Our starting design is a 74-residue minibinder that sits against a flavodoxin-like domain-containing protein from Propionibacteriales.

Target: MSILIATESYFGNTSAIADAITEGLTDVLGASRTLIVTAGDAGATLPAGLKAVIVAAPTHDFSLPTPRTREQARTKGSTASNTRGVREWIEVLQPVADLPVVTIDTSTKTRFTPGTASKAAYKSLKKRGFNDARRGPSFYVTGVQGPLLEAELRRAHRWGQDFIQSLTV

Starting binder: MLVKEIDVTAPSVAEVARKIFEVFESLDPENASIRVEKNGEDPSGDDLITVRIFLDGNREAFEELLAELREALR

Predicted complex (target, then binder):
């Protein structure tokens, strides 16, 4: 099964989660072939023959990154050069109504949160016409620059295994 | 795990991704993952792109995948 992972990351934490998910997909023998791209570069037309899409972004101000929060990441030492990401990509995507698109994020863990990047991406995908958009989990960081909380890479790996197996049932 | 990087010049990351999915359709590689990253632009405005290939498999299968990717992305 061909899987696309579209990522946005500024301090390595979201990229590390995407890599752990990819390892989980590949641990299910013969189940998947995976392409990982930066969301801002992925283009408006999804490749043919996709079985699913995973969208991964860090939570900035309880939502998807914006041009302002991307610039703030650069002033804090991020080497990522992208000026566009998941927010802008979804706005231009040609919808595929029956294609599963799962949103995941990295977030700080709070008792009560007004929102996350995965929630914002999920809502945008639904509005765009992705009728099989699904909100996936948050993976927790201690702060915007990380690190990830202990066991989050293992949780992401397990989630990847469970996800690809759910597509084969 | 076998790993290789290929550097290419192309009109866009999306074009490279499309060609890689064509290789996936024709070759059907087992347990492969590929990362595509834009690293800059050349003077003509084309993208400078790194393709990082991962295969959890034998070397013969990996070299077959690399050969198909090099041809597709030339």

Everything here, structures and outcomes alike, is computed from modelled interfaces rather than measured.

The binder's second strand runs alongside a target strand, with A32, I34 and V36 making backbone hydrogen bonds to target T34 and I36. Its first helix lays V13, I20, F21 and F24 on a largely hydrophobic patch around target L35. Two salt bridges join binder D28 to target R33 and binder R35 to target D19. Each mutant is built on the best design so far, the incumbent, and compared with it.

## Mutant 1

Following F to M at position 24 and I to R at position 34, the binder is predicted to bind far less tightly. No reliable pose emerges. Arginine puts a charge where isoleucine met target L35, a likely penalty, but losing the ring against target R33 and T34 may also matter.

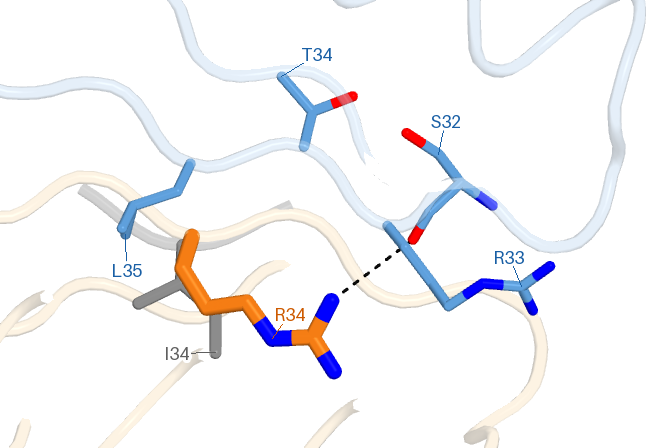
I to R at position 34 near target R33, T34 and L35, with the old side chain gray, the new orange and the target blue. In every panel, a dashed line is a polar contact in that particular model; the discussion ignores those that don't recur across predictions.

## Mutant 2

Introducing I to V at position 20 and I to T at position 34 sharply lowers predicted affinity. The strand's hydrogen bonds survive, but the shorter valine only grazes target L35, and the polar threonine no longer packs against it. Together, they probably leave that leucine poorly covered.

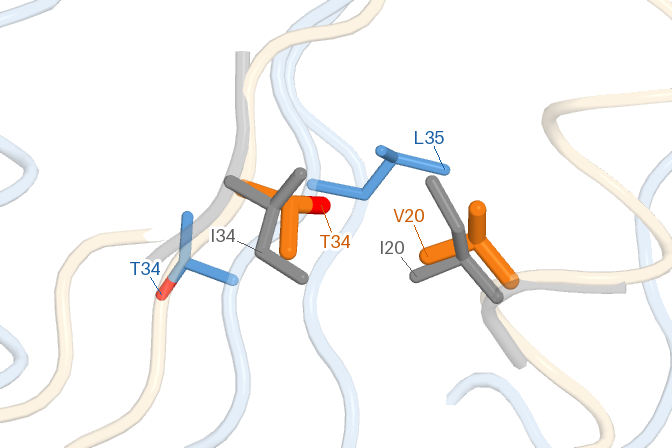
The mutations at positions 20 and 34, with target T34 and L35.

## Mutant 3

A to P at position 32, with R to F at position 35, is computed to be strongly unfavorable. The model cannot place the binder with confidence. Proline lacks the amide hydrogen used in strand pairing, and phenylalanine cannot form a salt bridge with target D19. Either could be responsible.

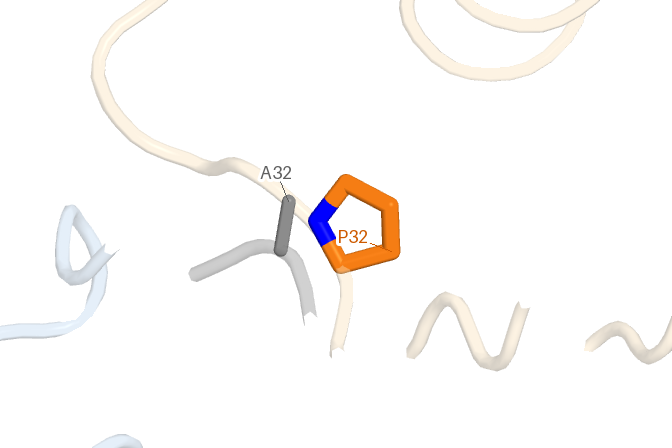
A to P at position 32, with no target residue close enough to draw.

## Mutant 4

If the binder acquires P to V at position 29, we expect a less stable complex. Proline rested against target R33, which valine hardly reaches, and binder D28 loses its salt bridge to that arginine. The rigid proline may help shape this loop.

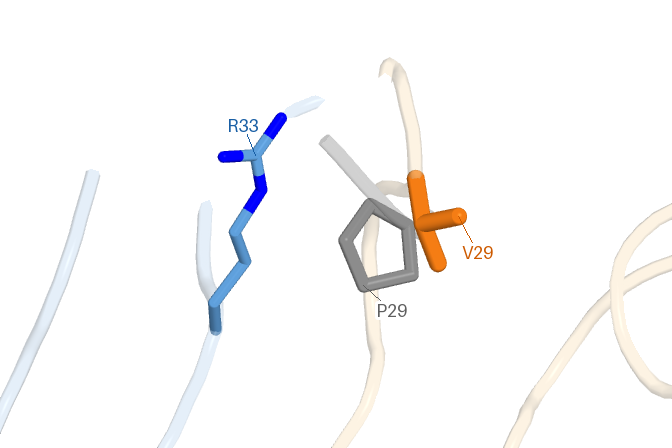
P to V at position 29, beside target R33.

## Mutant 5

For A to W at position 32, the prediction is a large loss of affinity. Tryptophan adds a backbone hydrogen bond to target S32 and leans on target R33 and T34. However, binder I20, F21 and F24 each lose a contact, suggesting that its bulk displaces the helix.

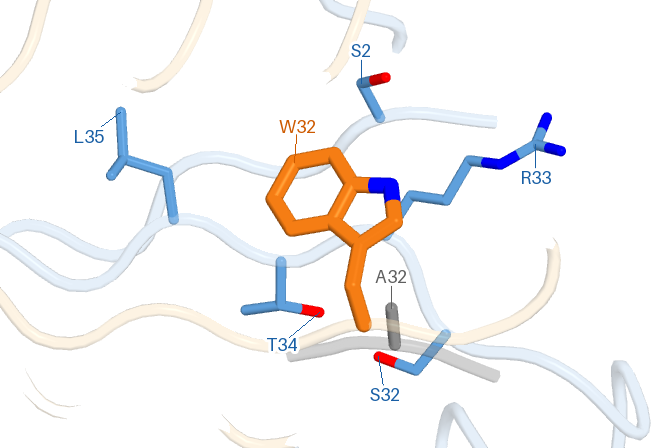
A to W at position 32, with target S32, R33, T34 and L35.

## Mutant 6

After F to V at position 21 and D to E at position 28, modelled binding is much weaker. The phenylalanine spanned target S2, L4, L35, P47 and L50, and the aspartate paired with target R33. With no trustworthy pose for the mutant, we cannot trace the cause.

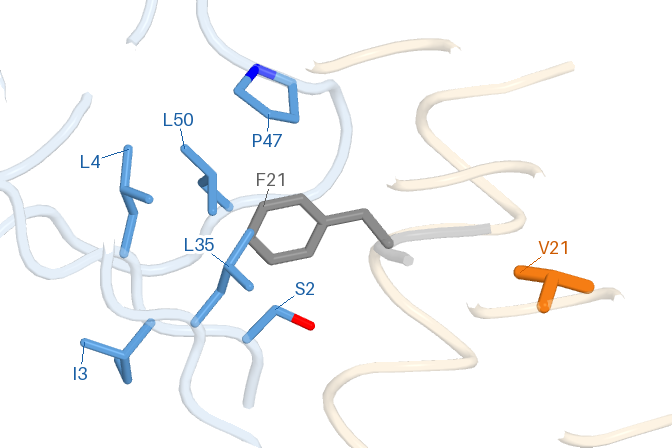
F to V at position 21, laid onto the earlier design's pose, near target L4, L35, P47 and L50.

## Mutant 7

Introducing A to F at position 17 and E to L at position 30 greatly reduces computed affinity. Where alanine just brushed target L35, phenylalanine reaches L4, L35, V37 and P47, but binder V13, F21 and F24 each give up a contact. In the loop, leucine loses glutamate's contact with target G30. Crowding under the helix is plausible, though the loop mutation could contribute.

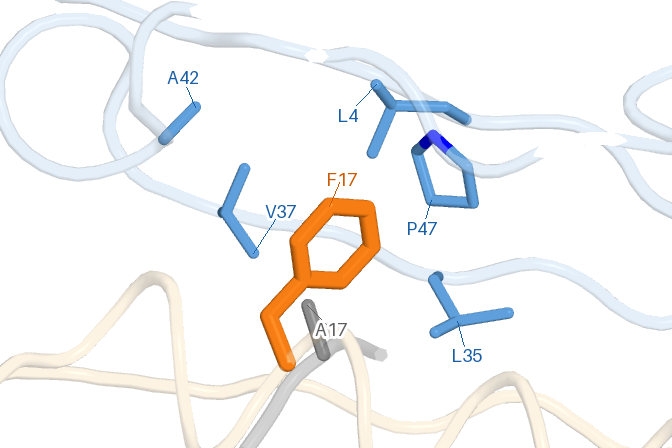
A to F at position 17, among target L4, L35, V37 and P47.

## Mutant 8

R to S at position 35, with V to I at position 36, is predicted to be unfavorable. Isoleucine keeps the backbone pairing and adds packing on target L35 and V37, while binder V13 loses touch with V37. Serine still meets target I36 but forfeits the salt bridge to D19. The added packing apparently cannot cover these losses.

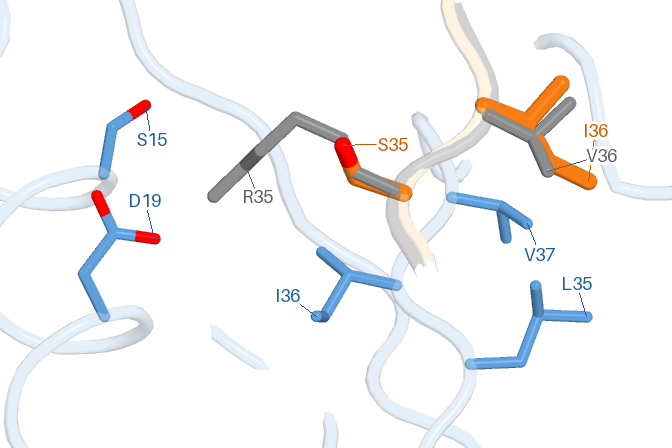
The mutations at positions 35 and 36, with target D19, L35, I36 and V37.

## Mutant 9

Given V to R at position 13, the complex is expected to be far less stable. Valine sat against target V37 and D41. Arginine might seem a good partner for that aspartate, yet no dependable pose appears. Perhaps the site is too tight for a long, charged side chain.

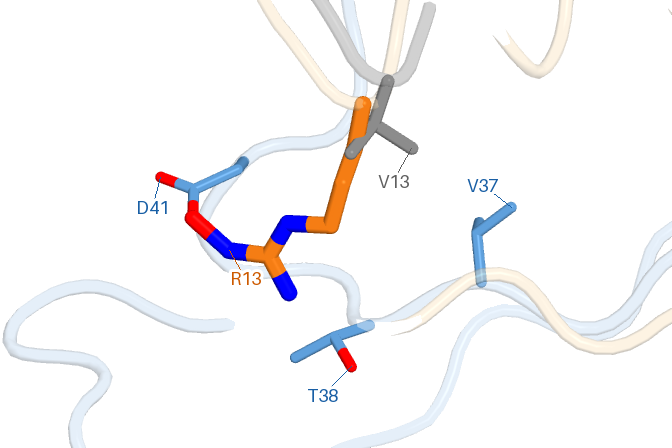
V to R at position 13, near target V37, T38 and D41.

## Mutant 10

For A to P at position 17, we get a steep predicted loss of affinity. The docking becomes uncertain. Alanine had little contact with the target, so the likelier cause is proline distorting the binder's helix.

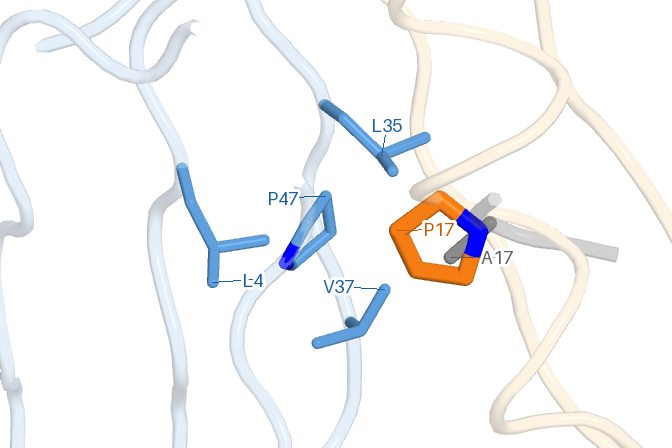
A to P at position 17, laid onto the earlier design's pose, near target L4, L35, V37 and P47.

## Mutant 11

Following I to L at position 6 and D to E at position 28, the binder is predicted to bind more tightly. Position 6, in the first strand, has no persistent target contact before or after. Glutamate gives up the salt bridge and only skims target R33, while binder P29 gains a backbone hydrogen bond to it. These contacts do not clearly explain the gain, and we carry both mutations into the new incumbent.

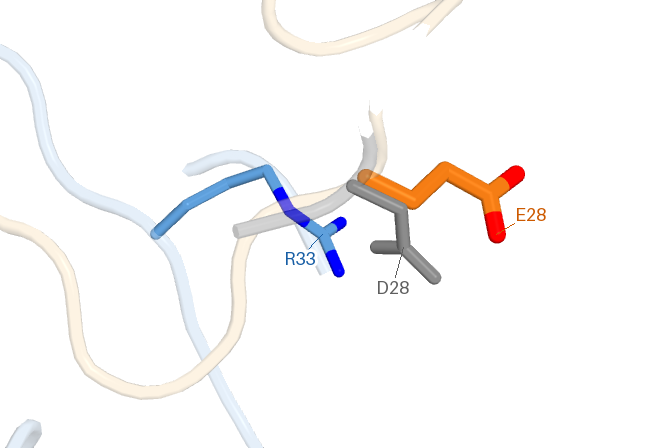
D to E at position 28, beside target R33.

## Mutant 12

Introducing F to A at position 24 causes a large drop in modelled affinity. The ring covered target R33 and T34, whereas alanine scarcely touches R33. Binder I20 and F21 also lose target L35, and new polar contacts from binder E25 do not compensate. The ring seems to seat the whole helix.

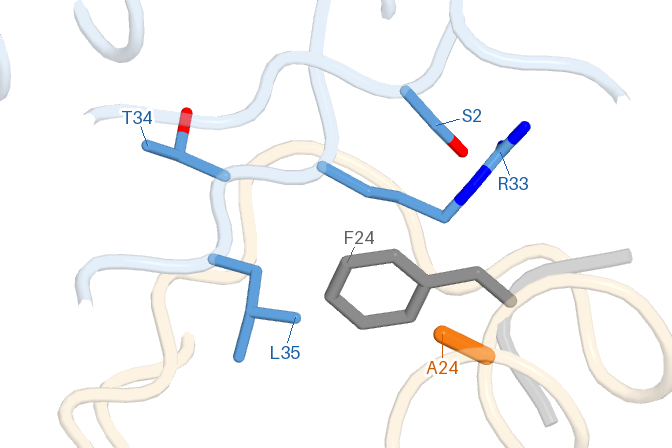
F to A at position 24, with target R33, T34 and L35.

## Mutant 13

F to V at position 21, now on its own, is computed to be favorable. Valine keeps only target P47 and L50, but binder F24 now reaches target L35, and binder E25 hydrogen-bonds to target S2 and rests on G49. The smaller side chain may let the helix settle. This becomes the incumbent. It differs from mutant 6, which fared badly, only by leucine at position 6, so a residue without steady target contact matters, perhaps through the binder's own packing.

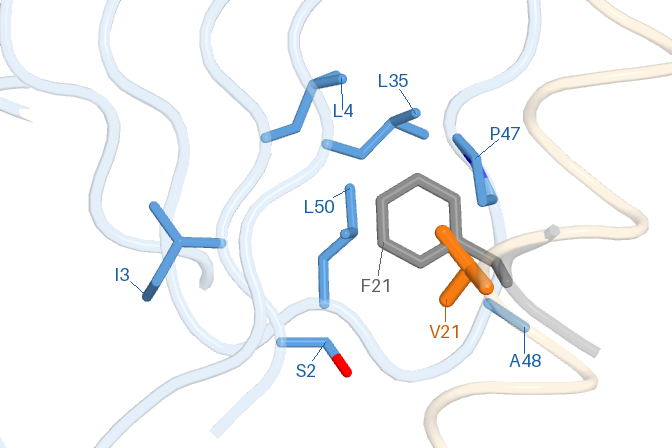
F to V at position 21, near target S2, L35, P47 and L50.

## Mutant 14

With R to N at position 52, the complex should be about as stable as before, according to the model. Neither side chain at this third-strand position holds a target contact, and the incumbent stays.

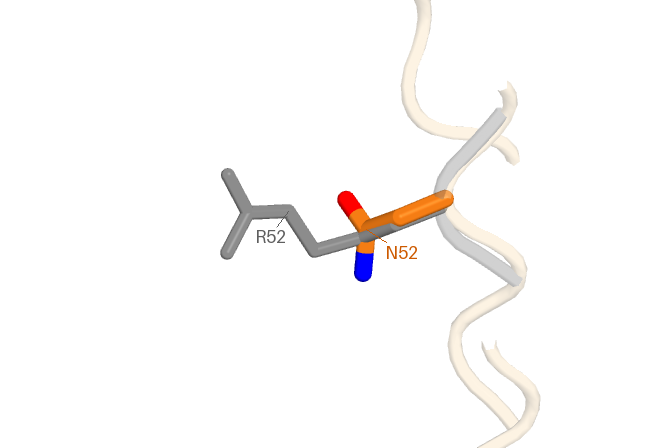
R to N at position 52, with no target residue close enough to draw.

## Mutant 15

For E to D at position 5, the prediction is essentially no change in affinity. This first-strand position keeps its charge and still makes no lasting contact with the target. We keep the incumbent.

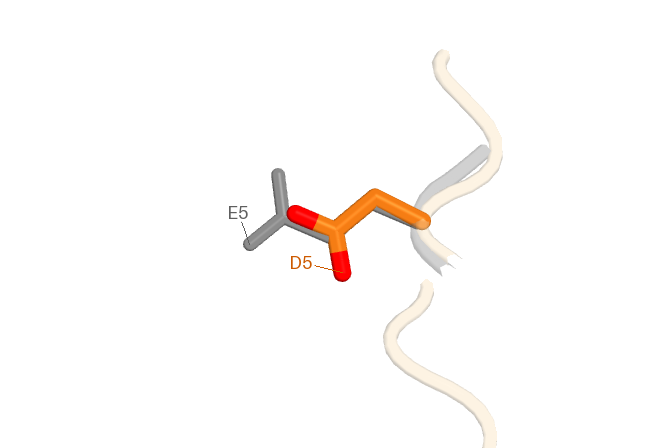
E to D at position 5, with no target residue near enough to show.

## The design and its target

The best design is mutant 13, carrying I to L at position 6, F to V at position 21 and D to E at position 28. It has a confidently modelled interface and is predicted to bind far better than the start.

Final binder: MLVKELDVTAPSVAEVARKIVEVFESLEPENASIRVEKNGEDPSGDDLITVRIFLDGNREAFEELLAELREALR

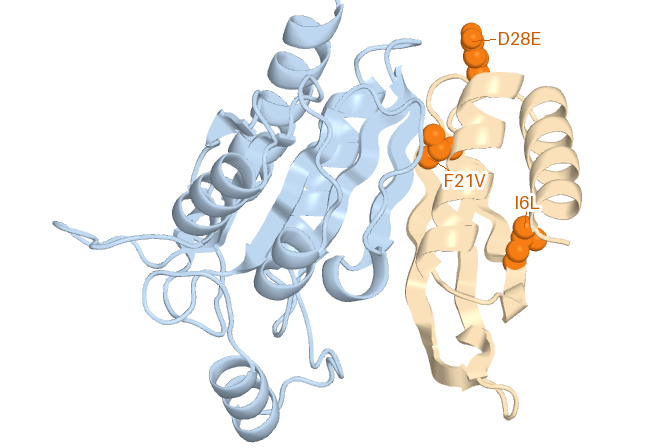
The final complex, with the target pale blue, the binder pale orange and the mutated side chains as orange spheres.

The predictions favor a binder that pairs its backbone with target T34 and I36 through positions 32, 34 and 36, and covers target L35 with hydrophobic I20, I34 and aromatic F24. Around that core, they favor small residues at binder positions 13, 17 and 32, proline at 29 against target R33, and arginine at 35 facing target D19. Valine at 21 suits target P47 and L50 when L6 accompanies E28. Support for I20, I34 and R35 comes only from paired mutations.

They disfavor proline in the contacting helix or strand, charge at positions 13 and 34, stripping the ring from 24, and bulk that wins contacts at its neighbors' expense.